Target, a blue light sensor protein from Sphingopyxis: MLISTLYVSRSRIEPTRATAAIADLVEVSIANNLRRDITGALLFTGAHFAQILEGREDVITALMKSIGRDERHDQLTVINQAPLKERIFHDWALAYNGPSLFIARHVARVLASPPGVDKQRTARWLTDTMLELMTV

Starting binder, a nanobody (VHH): QVQLVETGGGLVQPGGSLKLSCAASGSTFRIAAMGWYRQAPGKQRELVATMLRSGRIDSEDSVKGRFTISRDNAKNTVYLQMNSLKPEDTAVYYCNAMKLERILVAYWGQGTQVTVSS

Computed backbone of the complex, before any changes:
Amino acid sequence: MLISTLYVSRSRIEPTRATAAIADLVEVSIANNLRRDITGALLFTGAHFAQILEGREDVITALMKSIGRDERHDQLTVINQAPLKERIFHDWALAYNGPSLFIARHVARVLASPPGVDKQRTARWLTDTMLELMTV
Amino acid sequence: QVQLVETGGGLVQPGGSLKLSCAASGSTFRIAAMGWYRQAPGKQRELVATMLRSGRIDSEDSVKGRFTISRDNAKNTVYLQMNSLKPEDTAVYYCNAMKLERILVAYWGQGTQVTVSS
């Protein structure tokens, strides 16, 4: 079954090492995600990660356990996980790397939202924003 | 590879209005979002308003109802209509564009000064 997962997390990467650390992360992730038929997008704002992942449920579930153990971030919060009828992304890519108050604002709203309707609304805003930025 | 040029800044009295313009030139296809940020002396740059390609708008709460972002796609130009200006709106206003190349890349203009003073 094809699913989509969105999570956000707080970066633990030292700012002075972020360029090299993100380059290494992206290089490994491109190869691994291609092999596992995973598509999606990763955003890195310096302070936070946000990622959409699309793939087989068993593959995504295993990847999310590995992501949860990764010490390069903490406070991992799964925002949405749902069945997906067809993929939205053509591949997996780093969609953004750099300071952006616009992107950071959306991430912060998700993290601050109480569970329920408010969190669902802010999750949809972040998801729609990532999709619009990546499907131009 | 994208150049952004802001115009329309200046000195205005409290309660007054200004309209900022930002024209994008160069390789302007696949611009996913355009918008306005501002930076007051001694403060961090903050979002004012951004418009996505779809027309979706996100703006800072303190300017909602007073500032309106709009776009002319034929001219690759984004506008910020600023009404009911307050001294707290005094800042350098920067145009920003996010363009999808291999990844998203942010481009910035050089900024235009807005001063609200009696």

The site combined a hydrophobic surface (target Tyr96, Leu101, Phe102, Leu133 and Val136) with charged helical residues (target Arg105, Arg109 and Glu132). The binder's CDR2 covered Phe102 and the charged residues, CDR1 lay against Leu133 and Val136, and CDR3 ran alongside the loop bearing Tyr96. Numbering is sequential along each chain and follows no antibody scheme.

All structures were predicted, and each effect came from comparing computed interfaces rather than from measurement. Each round modified the current lead, the best design up to that point, and only beneficial replacements were carried forward.

## Round 1: Leu52→His/Ile103→Trp

Leu52→His/Ile103→Trp was predicted to be deleterious. In CDR2, Leu52 had rested against target Phe102 and Glu132, while Ile103 in CDR3 only grazed target Leu94 and Ala95. The variant could not be placed reliably, leaving the cause unresolved.

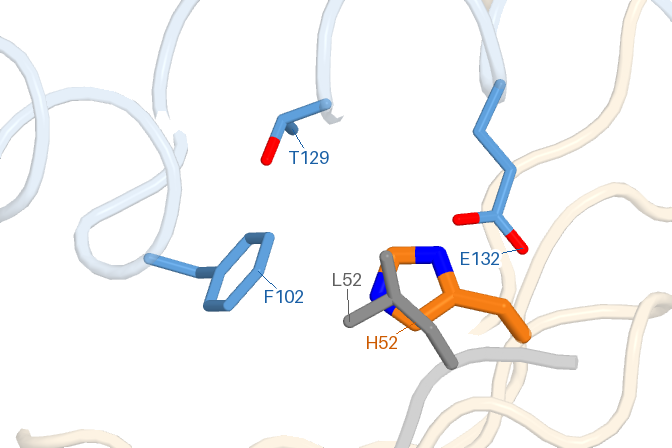
Leu52→His, with the old side chain gray, the new one orange, and target Phe102, Thr129 and Glu132 blue. Dashes in these pictures mark polar contacts in a single prediction; only those that persist from model to model count as bonds in the text.

## Round 2: Asp58→Asn

The CDR2 replacement Asp58→Asn was predicted to be deleterious. Asp58 had formed salt bridges with target Arg105 and Arg109. Asparagine has a similar shape but no charge, suggesting a loss of attraction, although no dependable pose emerged to confirm this.

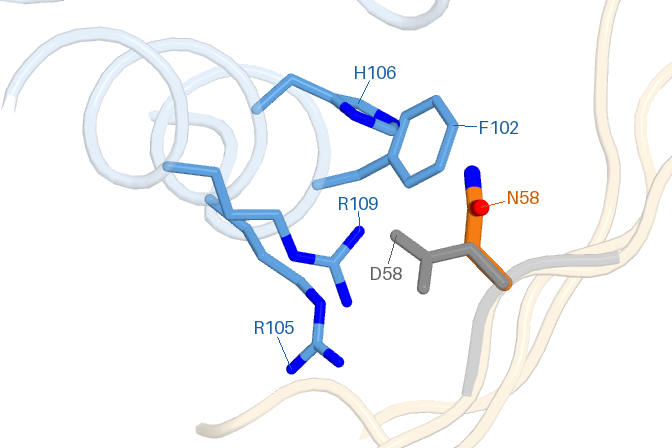
Asp58→Asn overlaid on the earlier pose, with target Phe102, Arg105, His106 and Arg109.

## Round 3: Leu100→Arg

Leu100→Arg in CDR3 was predicted to be strongly beneficial, and the variant became the current lead. Leucine had contacted target Met134, whereas arginine lay against target Val136, from which binder Arg30 withdrew. A long, polar-tipped side chain may better suit this end of the target chain.

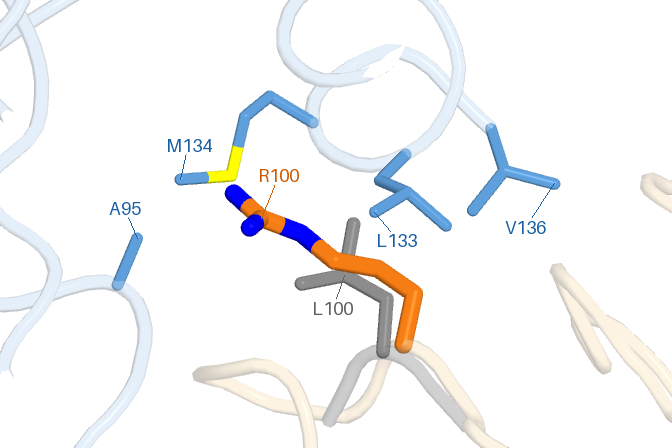
Leu100→Arg beside target Ala95, Leu133, Met134 and Val136.

## Round 4: Arg100→Tyr

Arg100→Tyr was predicted to be strongly deleterious. It removed the arginine resting on target Val136 and left the binding pose uncertain. A rigid, uncharged ring may be a poor substitute for arginine here.

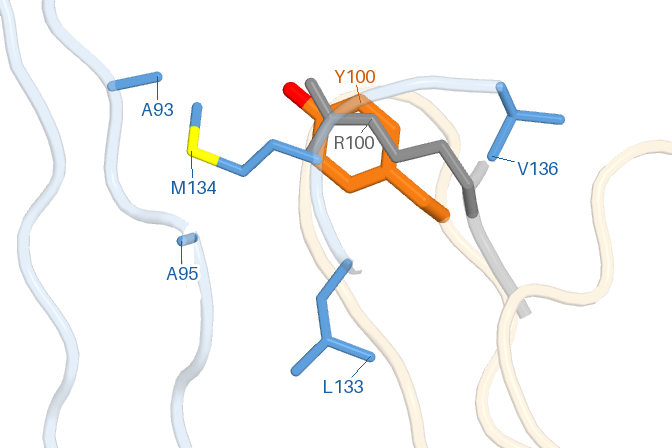
Arg100→Tyr near target Ala95, Leu133, Met134 and Val136.

## Round 5: Leu104→Glu/Ala106→Tyr

In CDR3, Leu104→Glu/Ala106→Tyr was predicted to be highly deleterious. Leu104 had packed against target Tyr96 and Leu133 and made a backbone hydrogen bond with Ala95; binder Ala106 scarcely reached Tyr96. Placing a charge on this hydrophobic patch was plausibly costly, but the pose was unreliable and neither replacement was isolated.

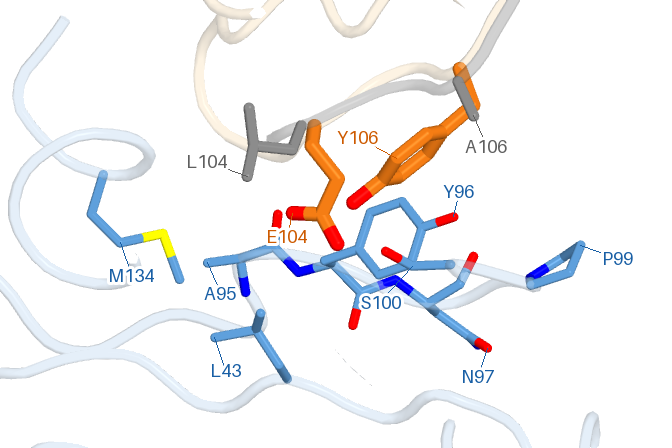
Leu104→Glu/Ala106→Tyr overlaid on the earlier pose, with target Ala95, Tyr96, Asn97 and Pro99.

## Round 6: Ile31→Asn/Ala32→Gly

A strongly deleterious effect was predicted for Ile31→Asn/Ala32→Gly in CDR1. Ala32 had sat against target Leu133 and Val136, and binder Ile31 brushed the latter. No clear pose resulted, so lost hydrophobic contact and a more flexible loop remained only possible causes.

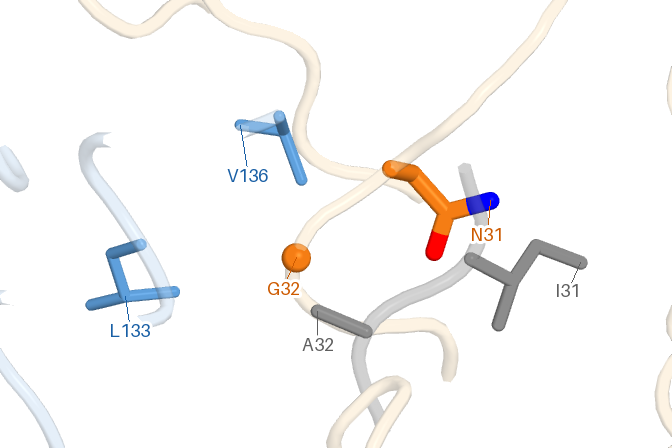
Ile31→Asn/Ala32→Gly beside target Leu133 and Val136.

## Round 7: Arg56→Trp

Arg56→Trp in CDR2 was predicted to be strongly deleterious. Arg56 had contacted target Asp128, hydrogen-bonded to Thr129 and formed a salt bridge with Glu132. The variant had no trustworthy pose, but tryptophan cannot offer a positive charge to this acidic stretch of helix.

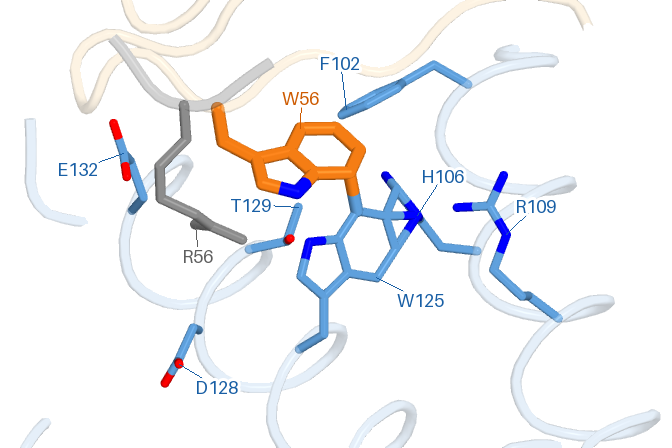
Arg56→Trp among target Trp125, Asp128, Thr129 and Glu132.

## Round 8: Arg56→Phe

For Arg56→Phe, the predicted effect was highly deleterious. The ring settled against target His106 and Trp125, but this aromatic packing apparently could not make up for arginine's bonds to target Thr129 and Glu132.

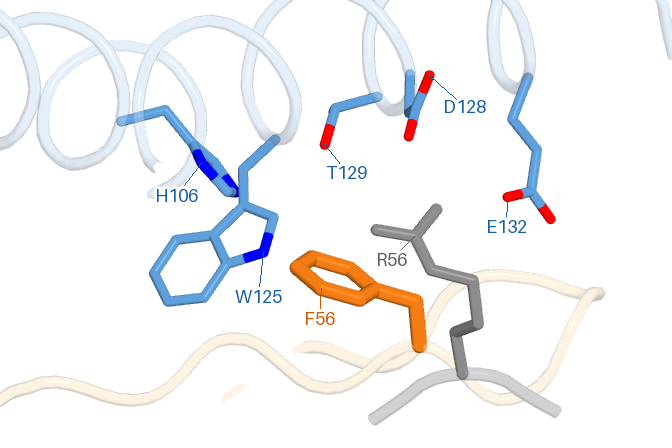
Arg56→Phe with target His106, Trp125, Thr129 and Glu132.

## Round 9: Arg56→Ile

Arg56→Ile was predicted to be deleterious. Isoleucine only skimmed target Trp125 and Glu132, and new contacts elsewhere, including binder Leu52 with target Thr129, did not compensate. Every replacement at position 56 had removed the salt bridge and the bond to Thr129, their likeliest shared defect.

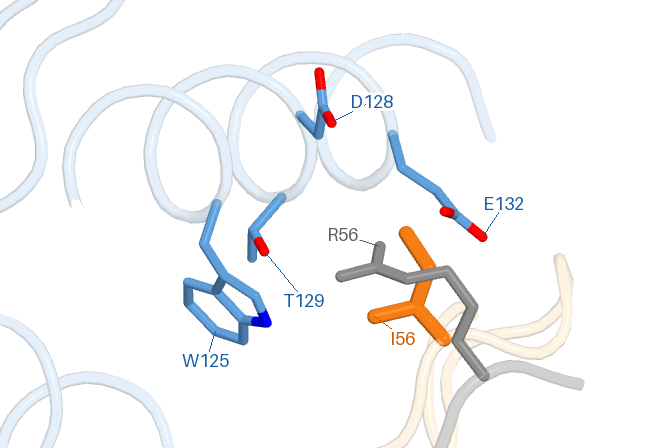
Arg56→Ile near target Trp125, Asp128, Thr129 and Glu132.

## Round 10: Arg30→Glu/Thr50→Leu

Together, Arg30→Glu/Thr50→Leu were predicted to be deleterious. Position 30 in CDR1 stayed at the fringe of target Val136, and position 50 in CDR2 still met target Phe102, so the direct contacts explained little. Binder Ala32 and Arg100 lost their packing with Val136, suggesting an indirect cost.

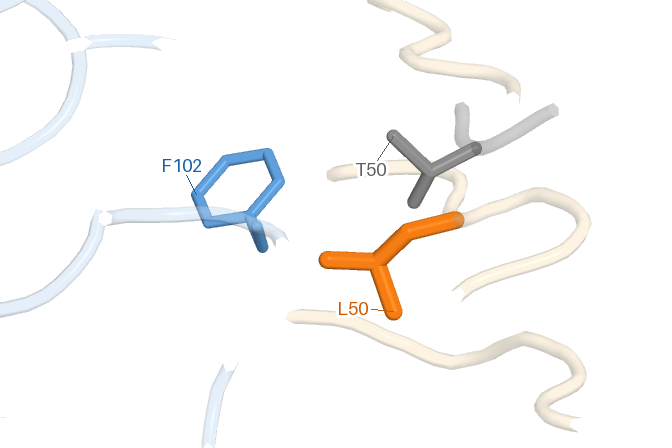
Thr50→Leu beside target Phe102.

## Round 11: Asp58→Phe/Ala106→Asp

Asp58→Phe/Ala106→Asp was predicted to be neutral and was not retained. Phe58 kept the packing against target Phe102 and His106, but gave up the salt bridge to Arg105 and the hydrogen bond to His106. Binder Asp106 gained a hydrogen bond to target Tyr96, so gains and losses may have cancelled.

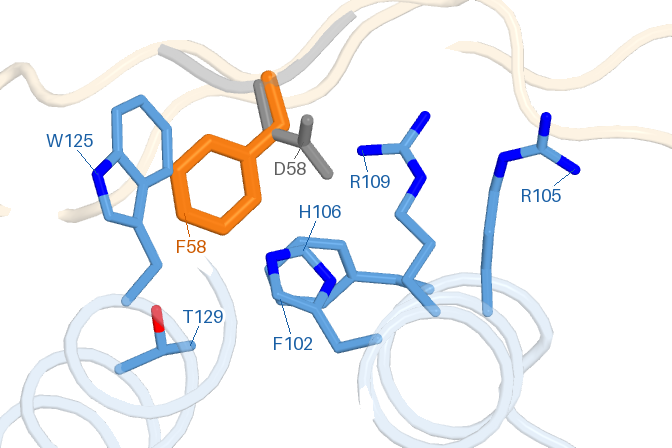
Asp58→Phe among target Phe102, Arg105, His106, Arg109 and Trp125.

## Round 12: Ala32→Met/Arg53→Val

Ala32→Met/Arg53→Val, spanning CDR1 and CDR2, was predicted to be deleterious. Met32 still reached target Leu133, while binder Val53 found no stable partner. Both positions, along with binder Arg100, lost their packing against target Val136, which probably contributed.

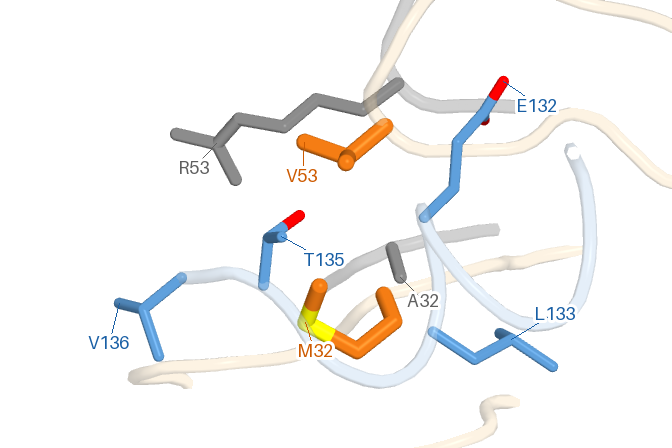
Ala32→Met/Arg53→Val with target Glu132, Leu133, Thr135 and Val136.

## Round 13: Leu52→Trp/Ile103→Tyr

The prediction for Leu52→Trp/Ile103→Tyr was strongly deleterious. Binder position 52 exchanged target Phe102 for Thr129, and position 103 moved from target Ala95 to Asn97. Despite new hydrogen bonds elsewhere, the added bulk may have disturbed the fit: binder Asp58 lost its salt bridge to target Arg105, and binder Met98 left target Tyr96.

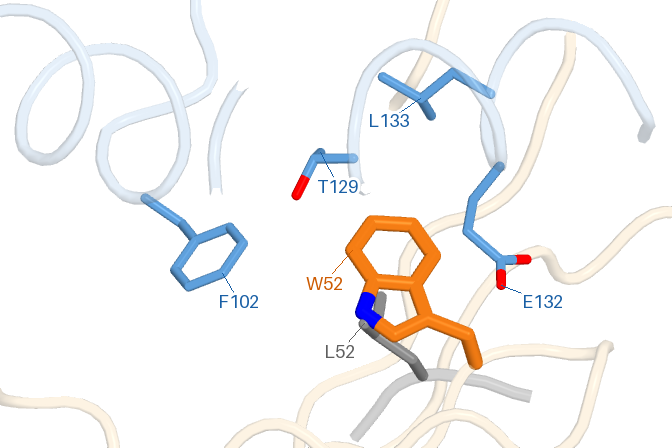
Leu52→Trp beside target Phe102, Thr129, Glu132 and Leu133.

## Round 14: Leu52→Asn/Arg100→Gly

Leu52→Asn/Arg100→Gly was predicted to be highly deleterious. It removed a leucine touching target Phe102, Glu132 and Leu133, and the arginine on target Val136. Either loss could have mattered, and the variant could not be positioned with confidence.

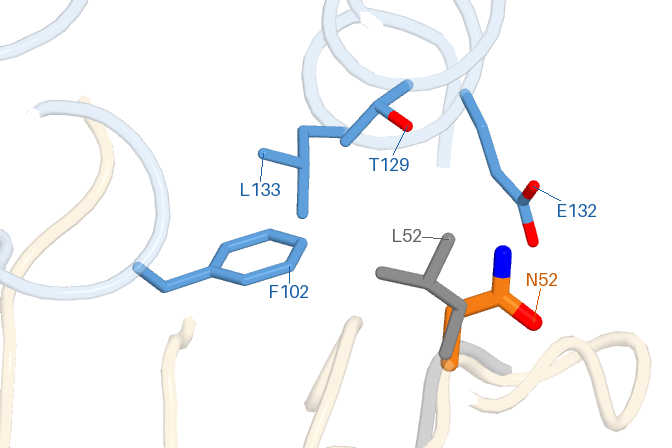
Leu52→Asn overlaid on the earlier pose, with target Phe102, Thr129, Glu132 and Leu133.

## Round 15: Leu104→Phe

Leu104→Phe was predicted to be strongly beneficial and joined Arg100 in the current lead. Like leucine, the ring packed against target Tyr96 and Leu133, but the backbone hydrogen bond shifted from target Ala95 to Asn97. Binder Ala33 and Met98 gained contacts with target Phe102 and Pro99, respectively. The larger hydrophobic side chain appeared to reseat CDR3 along the target loop.

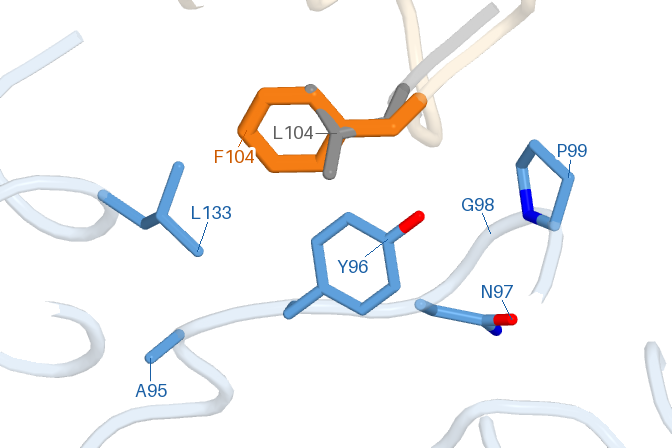
Leu104→Phe, with the old binder overlaid on the new pose, near target Ala95, Tyr96, Asn97 and Leu133.

## Round 16: Arg100→Tyr

With Phe104 present, Arg100→Tyr was predicted to be strongly deleterious. In the current lead, arginine hydrogen-bonded to the backbone of target Leu133 and Val136, an arrangement tyrosine probably could not reproduce. As in round 4, the variant's pose was uncertain.

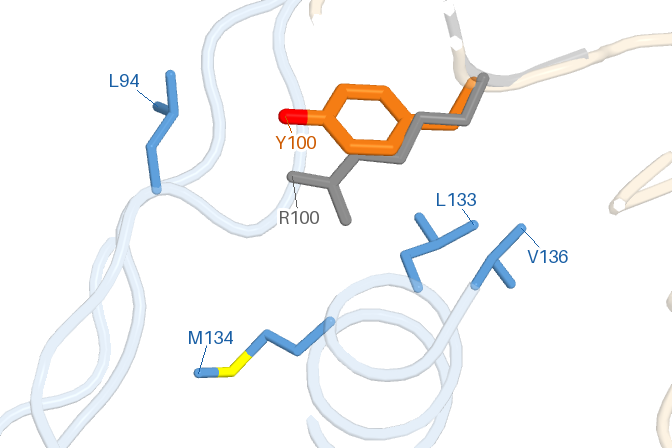
Arg100→Tyr overlaid on the earlier pose, with target Leu94, Leu133, Met134 and Val136.

## Round 17: Thr50→Gly/Ala106→Asp

A beneficial effect was predicted for Thr50→Gly/Ala106→Asp, and both replacements were kept. Ala106 had hardly reached target Pro99 and Leu101, whereas aspartate lay against target Ser100, a suitably polar neighbour. Binder Gly50 largely released target Phe102, which binder Leu47 and Asp58 now contacted. The two contributions could not be separated.

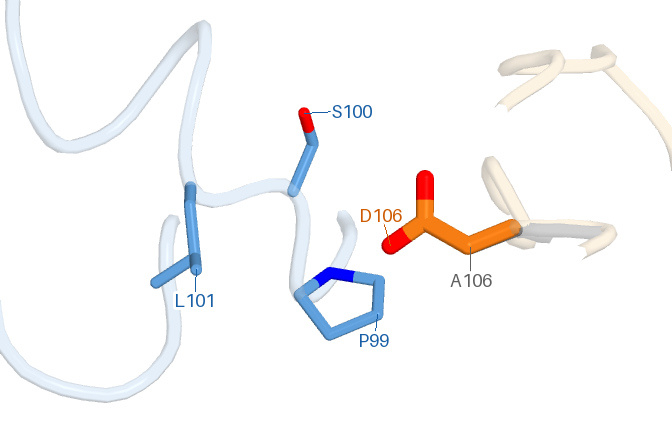
Ala106→Asp beside target Pro99, Ser100 and Leu101.

## Round 18: Ala33→Val/Asp58→Phe

Ala33→Val/Asp58→Phe was predicted to be beneficial and entered the current lead. Val33 in CDR1 maintained contact with target Phe102. Binder position 58 lost its salt bridges to target Arg105 and Arg109, but its packing extended from Phe102 and His106 to Arg109 and Trp125. Broader packing may have offset the lost charge, as asparagine presumably could not in round 2, although Phe58 was never tested alone.

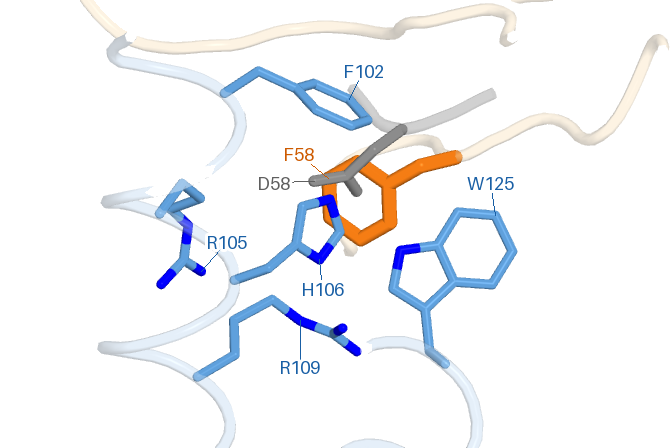
Asp58→Phe with target Phe102, Arg105, His106, Arg109 and Trp125.

## The final design and the target's preferences

The best design, predicted to be far better than the start, carried Ala33→Val/Thr50→Gly/Asp58→Phe/Leu100→Arg/Leu104→Phe/Ala106→Asp: QVQLVETGGGLVQPGGSLKLSCAASGSTFRIAVMGWYRQAPGKQRELVAGMLRSGRIFSEDSVKGRFTISRDNAKNTVYLQMNSLKPEDTAVYYCNAMKRERIFVDYWGQGTQVTVSS

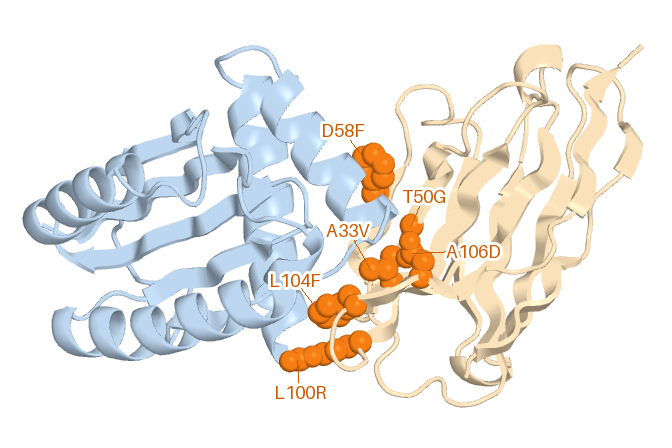
The final complex, with the target pale blue, the binder pale orange and side chains that differ from the start as orange spheres.

The predictions most clearly favored three binder residues, each supported by single replacements. Arg56 supplied a positive charge and hydrogen bonding to target Glu132 and Thr129. Arg100 offered a flexible hydrogen-bond donor to the backbone at target Val136. Phe104 placed an aromatic ring against target Tyr96, Leu133 and Val136.

Paired replacements gave less direct support for surrounding target Phe102 with hydrophobic side chains (binder Val33, Leu52 and Phe58), with glycine at position 50. They also favored binder Asp106, which in the final model hydrogen-bonded to target Ser100 and the backbone of Leu101.

The predictions disfavored hydrophobic residues at binder position 56, tyrosine at 100 and asparagine at 58. More tentatively, they argued against polar or bulky replacements for Leu52, an acidic residue at 104, and changes at 32 that loosen contact with target Val136.